# Nanobody mutations against a YkgJ family protein

The target is a YkgJ family cysteine cluster protein from Thermoprotei, or possibly one domain of it. Its site is mostly helical, with hydrophobic side chains among several arginines.

Target sequence: MVLTLEDIERITAAGYRLEEFAEYRDGFVRLRNVDGHCVFLDPATGRCRIYPVRPLGCRLYPLVYDPVRDEVLVDDLCPRADEVRRAVGDPNRYRYVMRRLLRSALRTAQVYGEALRNTYPSPKE

Starting nanobody: QVQLVESGGGLVQPRGSLRLSCAASGFTDDIEFLSWYRQAPGKEREMVSTIVVGEDDPNYSDSVKGRFTISRDNAKNTVYLHMNSLKPEDTAVYYCNAFLGFEFPWGQGTQVTVSS

A model of the two together, with the target as the first chain:
Amino acid sequence: MVLTLEDIERITAAGYRLEEFAEYRDGFVRLRNVDGHCVFLDPATGRCRIYPVRPLGCRLYPLVYDPVRDEVLVDDLCPRADEVRRAVGDPNRYRYVMRRLLRSALRTAQVYGEALRNTYPSPKE
Amino acid sequence: QVQLVESGGGLVQPRGSLRLSCAASGFTDDIEFLSWYRQAPGKEREMVSTIVVGEDDPNYSDSVKGRFTISRDNAKNTVYLHMNSLKPEDTAVYYCNAFLGFEFPWGQGTQVTVSS
Repeated sequence: MVLTLEDIERITAAGYRLEEFAEYRDGFVRLRNVDGHCVFLDPATGRCRIYPVRPLGCRLYPLVYDPVRDEVLVDDLCPRADEVRRAVGDPNRYRYVMRRLLRSALRTAQVYGEALRNTYPSPKE
Repeated sequence: QVQLVESGGGLVQPRGSLRLSCAASGFTDDIEFLSWYRQAPGKEREMVSTIVVGEDDPNYSDSVKGRFTISRDNAKNTVYLHMNSLKPEDTAVYYCNAFLGFEFPWGQGTQVTVSS
């Protein structure tokens, strides 16, 4: 999940260190994954440990953004994807919020990208 | 289930003002953001303004920026659209919309007519 500056501000204000939850990968600052799931997933309950301050991208799920096509899509991996497609009508009506997310994520990479490259190296493969 | 009811539309002269209201009822705790859209005759429905619950920086389309203000009354689950400096081009049906992740309720719409 890509992070905005506001996401980082809320999560650090909740008492987490940046290096604890964020990594730089593929041009963006993202939530870390641990053992194939989000760093904030409680594996015993399946719940997000930071639900009240969760990133904007998590609040927008199951809508996802294809920046190359400038299209909003329903995530095929969502178990309720077909239900959401029927209910949402034209998901591209939410394009404005998705563009805001992308713009903020690019800004986050400019501000924090160098600091995170040195503290959490990317996997080789 | 969330229901949305718009009010405050009407006939107004150019450079006039209106305030639209959108009252949300039902299971409103899961609303992530609220938006105003509009649809003029023969045109596509377009975003006017969006407010993200818990954030202070609303979004506006370029056509209304500086003239319209969105605000939210948390206690009443009500969103307002304060429309100033109205133009004939603002004539449309105005719709409230909510995003709840898996639900996308719309209001019935309220007509705004700006006379020429």

Every structure and binding outcome here comes from prediction, not experiment. Numbering is sequential along each chain, rather than by an antibody scheme. Mutations are always in the nanobody, and each variant is made from and compared with the current lead, initially the starting design.

## F33N/F104Y

F33 in CDR1 rests on target L60, Y94 and V97, and F104 in CDR3 on target V84, A87, V88 and Y94. What happens when both become more polar?

Result: Predicted affinity decreases sharply, and no reliable pose emerges. Polar groups may suit these hydrophobic patches poorly.

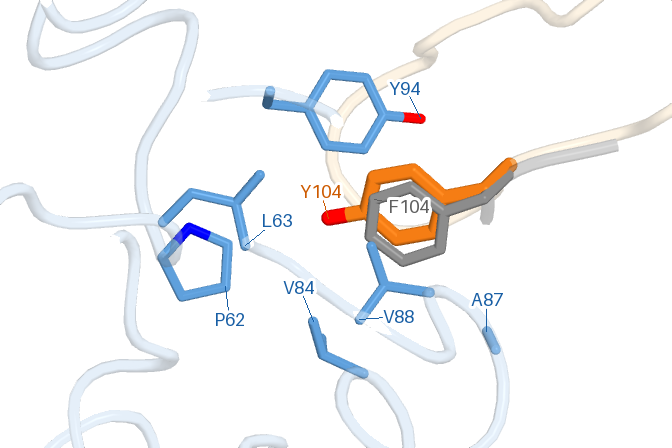
F104Y near target V84, A87, V88 and Y94, with the old side chain gray, the new one orange and target residues blue. These views use one predicted model apiece and draw its polar contacts as dashes; the text follows the consensus of the predictions, so the two can differ.

## V52Y/G101S

V52 in CDR2 grazes target R59 and R100, while G101 in CDR3 grazes target Y61, P62 and V84. What do larger residues do?

Result: Predicted affinity increases greatly, making this the current lead. Y52 lies against target L56 and R100, and S101 hydrogen-bonds to the backbone of target R59. Nanobody D57 gains a salt bridge to target R100, while E32 loses one to target R54. Either mutation may help by filling unused space.

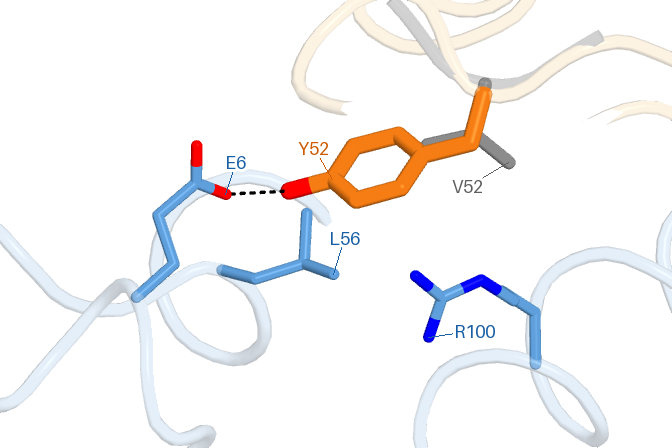
V52Y near target E6, L56 and R100, with the old binder laid onto the new pose.

## D57R/N97Y

D57 in CDR2 pairs with target R100, and N97 in CDR3 hydrogen-bonds to target Y94. How do a charge reversal and a ring fare?

Result: The variant scores far below the current lead, without a dependable pose. Arginine could repel target R100, and tyrosine could crowd target Y94.

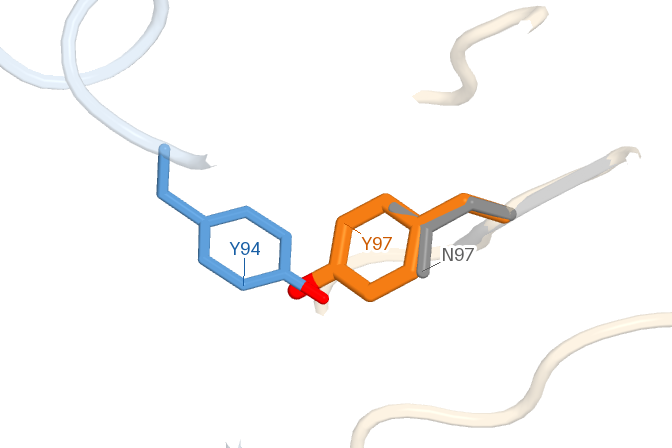
N97Y near target Y94, laid onto the earlier pose.

## D57E/N59Y

D57 salt-bridges target R100, and N59 in CDR2 only brushes target Y96. What follows from a longer acid and an aromatic neighbor?

Result: Predicted affinity decreases steeply, and the placement is uncertain. Keeping the charge is not enough in this pair, though either mutation could be responsible.

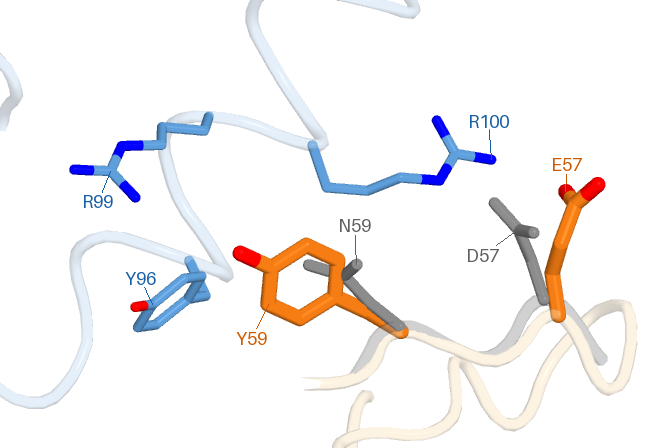
D57E/N59Y near target Y96, R99 and R100, laid onto the earlier pose.

## F99L/S101P

In CDR3, F99 contacts target L60, L63, Y94 and V97, and S101 bonds to the backbone of target R59. How do leucine and proline compare?

Result: This variant scores above the current lead and replaces it. L99 keeps those contacts except target L63, and P101 packs against target R59 instead of hydrogen-bonding. Proline may steady the loop, or leucine may fit more comfortably.

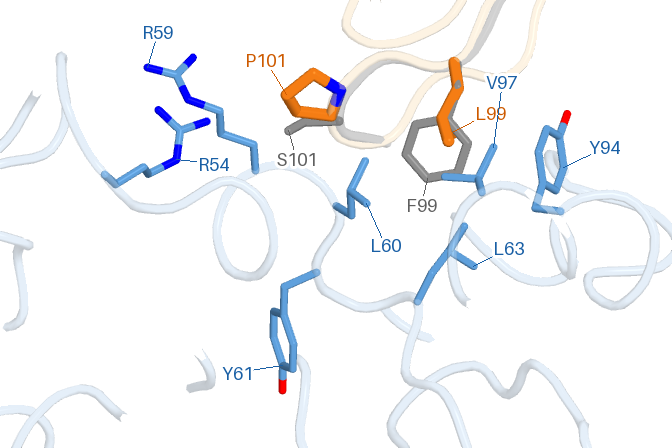
F99L/S101P near target R59, L60, L63, Y94 and V97.

## E55Y/P101V

E55 in CDR2 touches target E6, a like charge, and P101 rests on target R59. What if the acid and the proline both go?

Result: A large decrease in predicted affinity follows, with no trustworthy pose. Lost loop rigidity or tyrosine's bulk may outweigh any relief of repulsion.

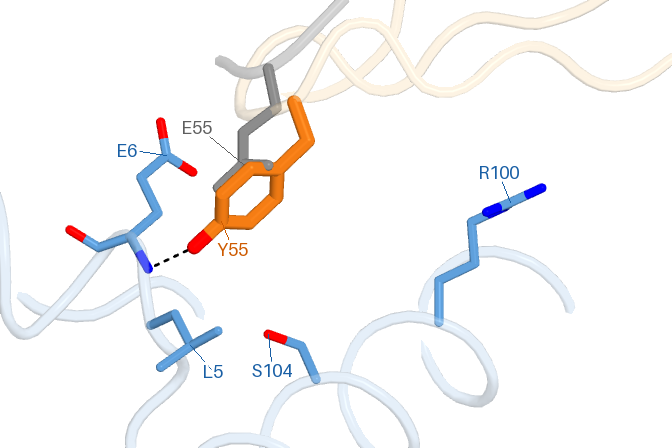
E55Y near target L5, E6, R100 and S104.

## E32D/G54A

E32 in CDR1 salt-bridges target R59 and also touches target L56 and L60. G54 in CDR2 skims target E6. What do a shorter acid and an added methyl do?

Result: Predicted affinity increases, and the variant becomes the current lead. D32 keeps the salt bridge, while A54 makes no lasting contact. Nanobody D30 gains a salt bridge and a backbone hydrogen bond with target R59, which may explain the gain.

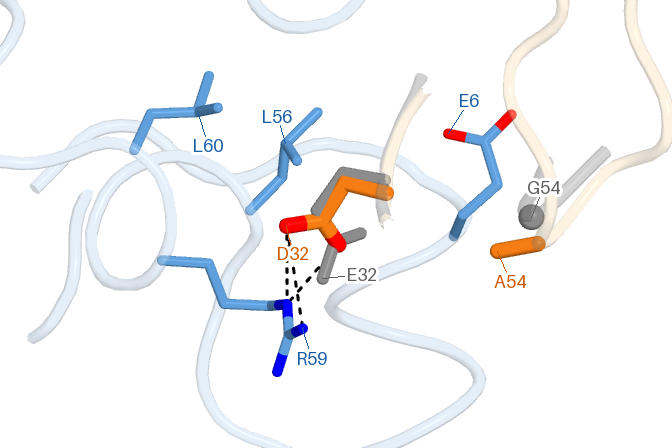
E32D/G54A near target E6, L56, R59 and L60.

## F33L/N59Y

F33 now sits on target L56, V97 and R100, while N59 grazes target Y96 and R103. What comes of removing one ring and adding another?

Result: The design scores well below the current lead. Y59 packs against target Y96 and R100 and hydrogen-bonds to target R103. However, L33 reaches only target L60 and V97, and nanobody D30 loses its bonds to target R59. These losses may outweigh the additions.

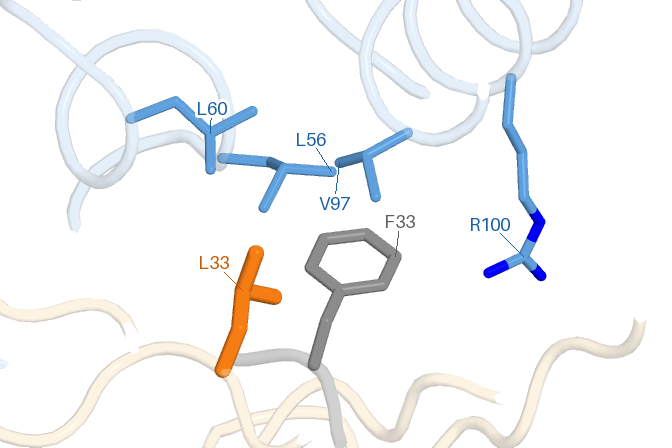
F33L near target L56, L60, V97 and R100.

## D32E/F104L

D32 pairs with target R59, and F104 covers target L63, V84, A87, V88 and Y94. How does restoring glutamate combine with leucine?

Result: Predicted affinity decreases heavily, leaving no credible pose. Earlier leads carry E32, so suspicion falls more on leucine, which may underfill the patch.

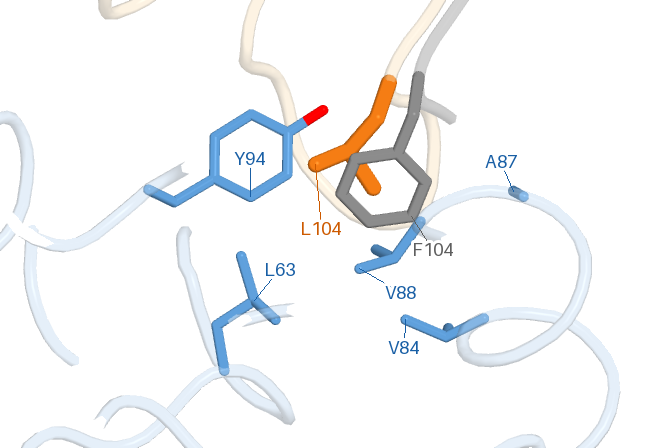
F104L near target L63, V84, A87, V88 and Y94.

## Y52F/L99Y

Y52 lies on target L56 and R100, and L99 on target L60, Y94 and V97. What if one position loses a hydroxyl and the other becomes tyrosine?

Result: The pair scores far below the current lead. F52 keeps its packing and adds target V97, while Y99 trades that contact for target L63 and hydrogen-bonds to the backbone of target L60. Nanobody F33 loses target L56, and F104 loses target L63. Burying the new hydroxyl may be costly, but the contacts do not clearly explain the drop.

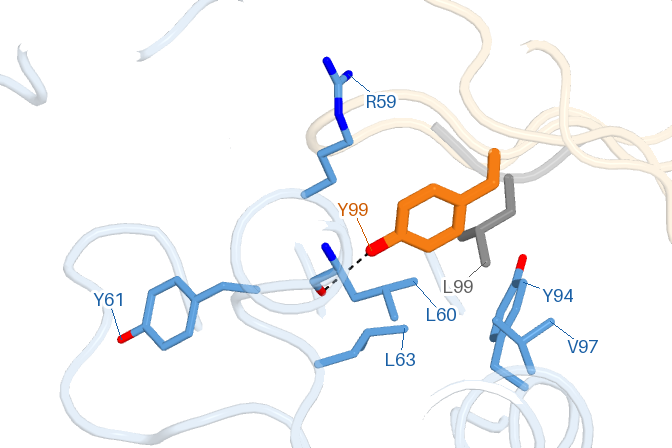
L99Y near target L60, L63, Y94 and V97.

## F102R/F104H

F102 in CDR3 contacts target P62, R80 and V84, beside the patch under F104. How do arginine and histidine fare here?

Result: Predicted affinity decreases greatly, and the pose is unresolved. Both mutations probably weaken hydrophobic packing, and arginine may also repel target R80.

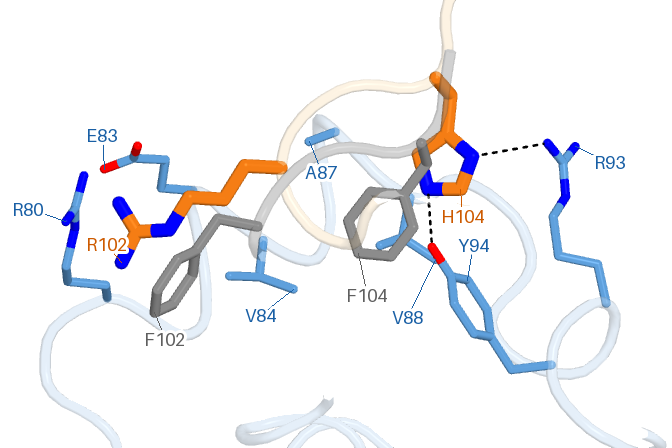
F102R/F104H near target R80, V84, A87, V88 and Y94.

## F33L/D57Y

Both old residues meet target R100, F33 by packing and D57 by a salt bridge. What do leucine and tyrosine offer?

Result: With no reliable pose, the variant scores far below the current lead. Removing both ring and charge plausibly loosens the hold on that arginine.

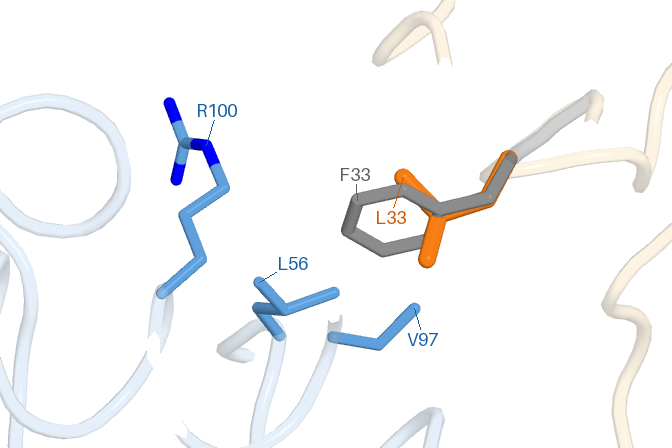
F33L near target L56, V97 and R100, laid onto the earlier pose.

## N59Y/F104L

N59 hardly reaches target Y96 and R103, whereas F104 covers the patch around target V88. What is the effect of enlarging one and shrinking the other?

Result: Predicted affinity decreases sharply, and no convincing complex forms in the model. Both mutations appear in earlier low-scoring pairs, so neither can be singled out.

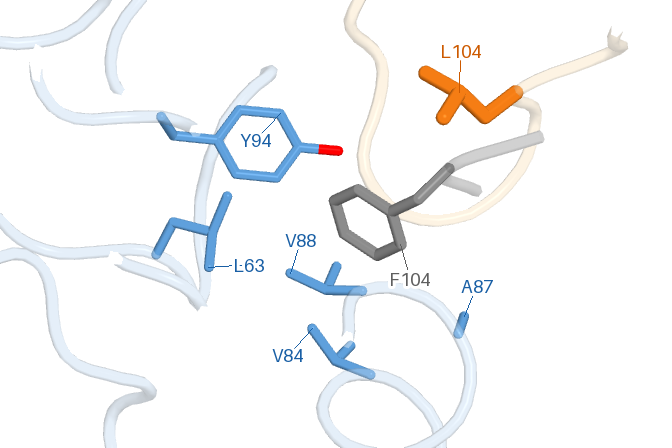
F104L beside target L63, V84, A87, V88 and Y94.

## L99F/F104L

L99 and F104 both touch target Y94 within the hydrophobic surface. What happens when they swap side chains?

Result: The swap scores far below the current lead and lacks a dependable pose. F99 is tolerated in earlier leads, again suggesting that position 104 needs its ring.

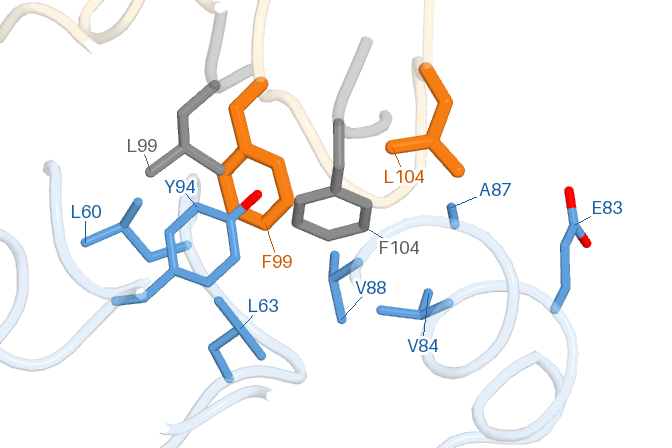
L99F/F104L near target L60, L63, V84, V88 and Y94.

## D30E/P101A

D30 in CDR1 salt-bridges and hydrogen-bonds to target R59, which P101 also touches. How do glutamate and alanine compare?

Result: Predicted affinity decreases. E30 keeps both bonds, but A101 merely brushes target R54 and R59. Losing proline's packing or rigidity is the likelier cause.

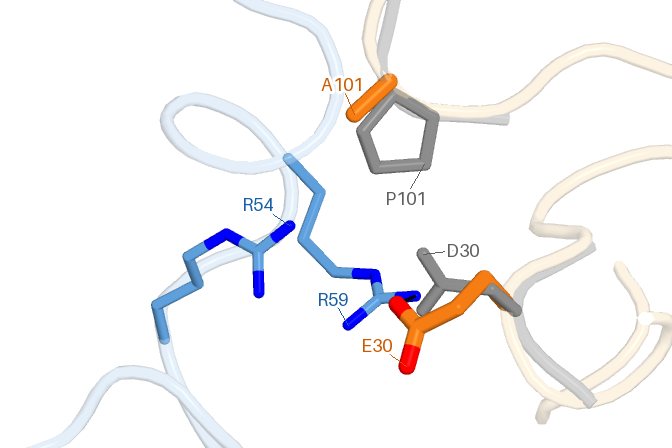
D30E/P101A near target R54 and R59.

## Y52I/F102Y

Y52 spans target L56 and R100, and F102 lies on target P62, R80 and V84. What do a branched side chain and an extra hydroxyl change?

Result: This design scores far below the current lead. Y102 keeps the same partners, but I52 loses target L56. Nanobody F33 loses target R100, and D30 its hydrogen bond to target R59. The ring at 52 may support neighboring contacts, although the new hydroxyl could also be costly.

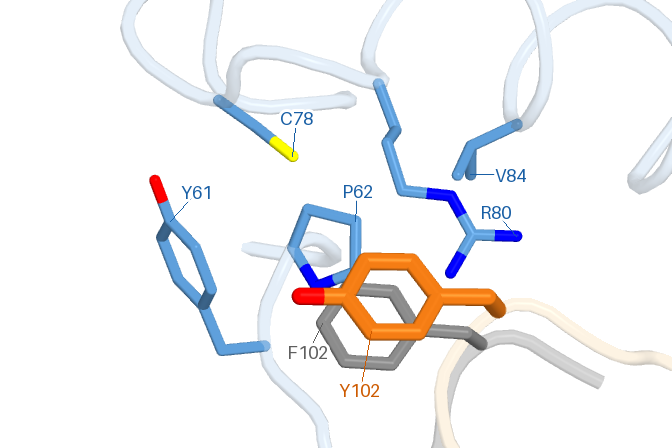
F102Y near target P62, R80 and V84.

## D32Q/N59W

D32 salt-bridges target R59, and N59 skims target Y96 and R103. What do a neutral amide and a large ring do?

Result: Predicted affinity is about unchanged, and the current lead stays. Q32 packs against target L56, R59 and L60, and W59 against target Y96. Nanobody positions 30 and 32 lose their salt bridges, but E55 gains one to target R100, and Y52 hydrogen-bonds to target E6. Gains and losses apparently balance.

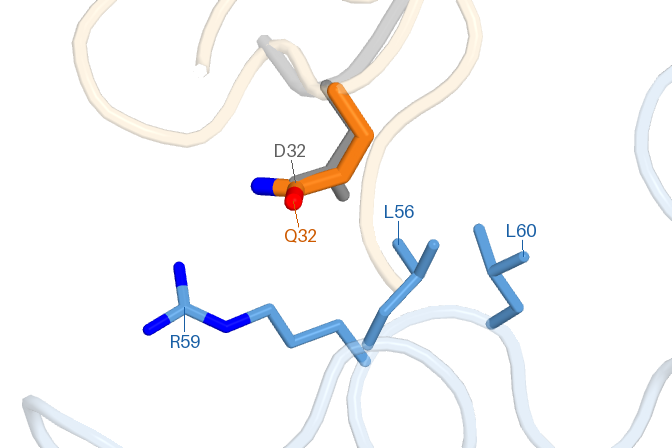
D32Q near target L56, R59 and L60.

## The final design

The best design comes from the E32D/G54A variant and carries E32D/V52Y/G54A/F99L/G101P relative to the start. Its predicted affinity is far higher, and its interface is modelled with confidence.

Final nanobody: QVQLVESGGGLVQPRGSLRLSCAASGFTDDIDFLSWYRQAPGKEREMVSTIYVAEDDPNYSDSVKGRFTISRDNAKNTVYLHMNSLKPEDTAVYYCNALLPFEFPWGQGTQVTVSS

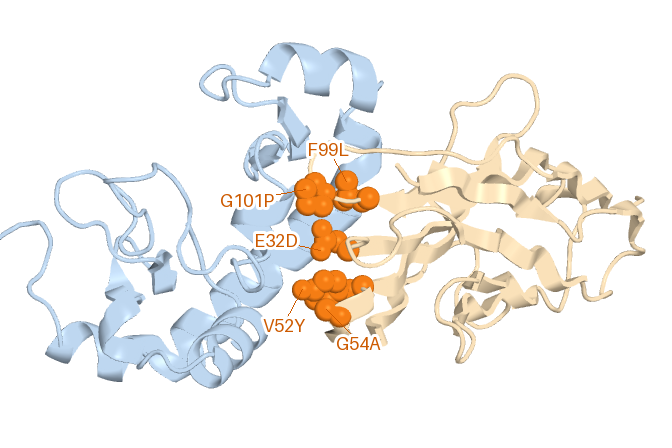
The final complex, with the target pale blue, the binder pale orange and side chains that differ from the start as orange spheres.

## What this target wants

Because mutations come in pairs, preferences at single positions remain inferences. The predictions favor a hydrophobic CDR3: F104 over target L63, V84, A87, V88 and Y94, F102 over target P62 and V84, and L99 against target L60 and V97. Proline is favored at nanobody position 101, beside target R59.

They also favor aromatic F33 and Y52 against target L56 and R100, with D57 pairing with that arginine. Nanobody D30 and D32 suit target R59, though other contacts can apparently replace their salt bridges. Nanobody N97 hydrogen-bonds to target Y94, while framework Y37, M47 and W106 rest on target R93 or Y96.

The predictions argue against shrinking the rings at nanobody positions 33, 52 and 104, adding polar groups over the hydrophobic surface, or placing arginine opposite target R80 or R100. Every variant with N59Y scores poorly, yet one with N59W holds level, so bulk alone is unlikely to be the problem there.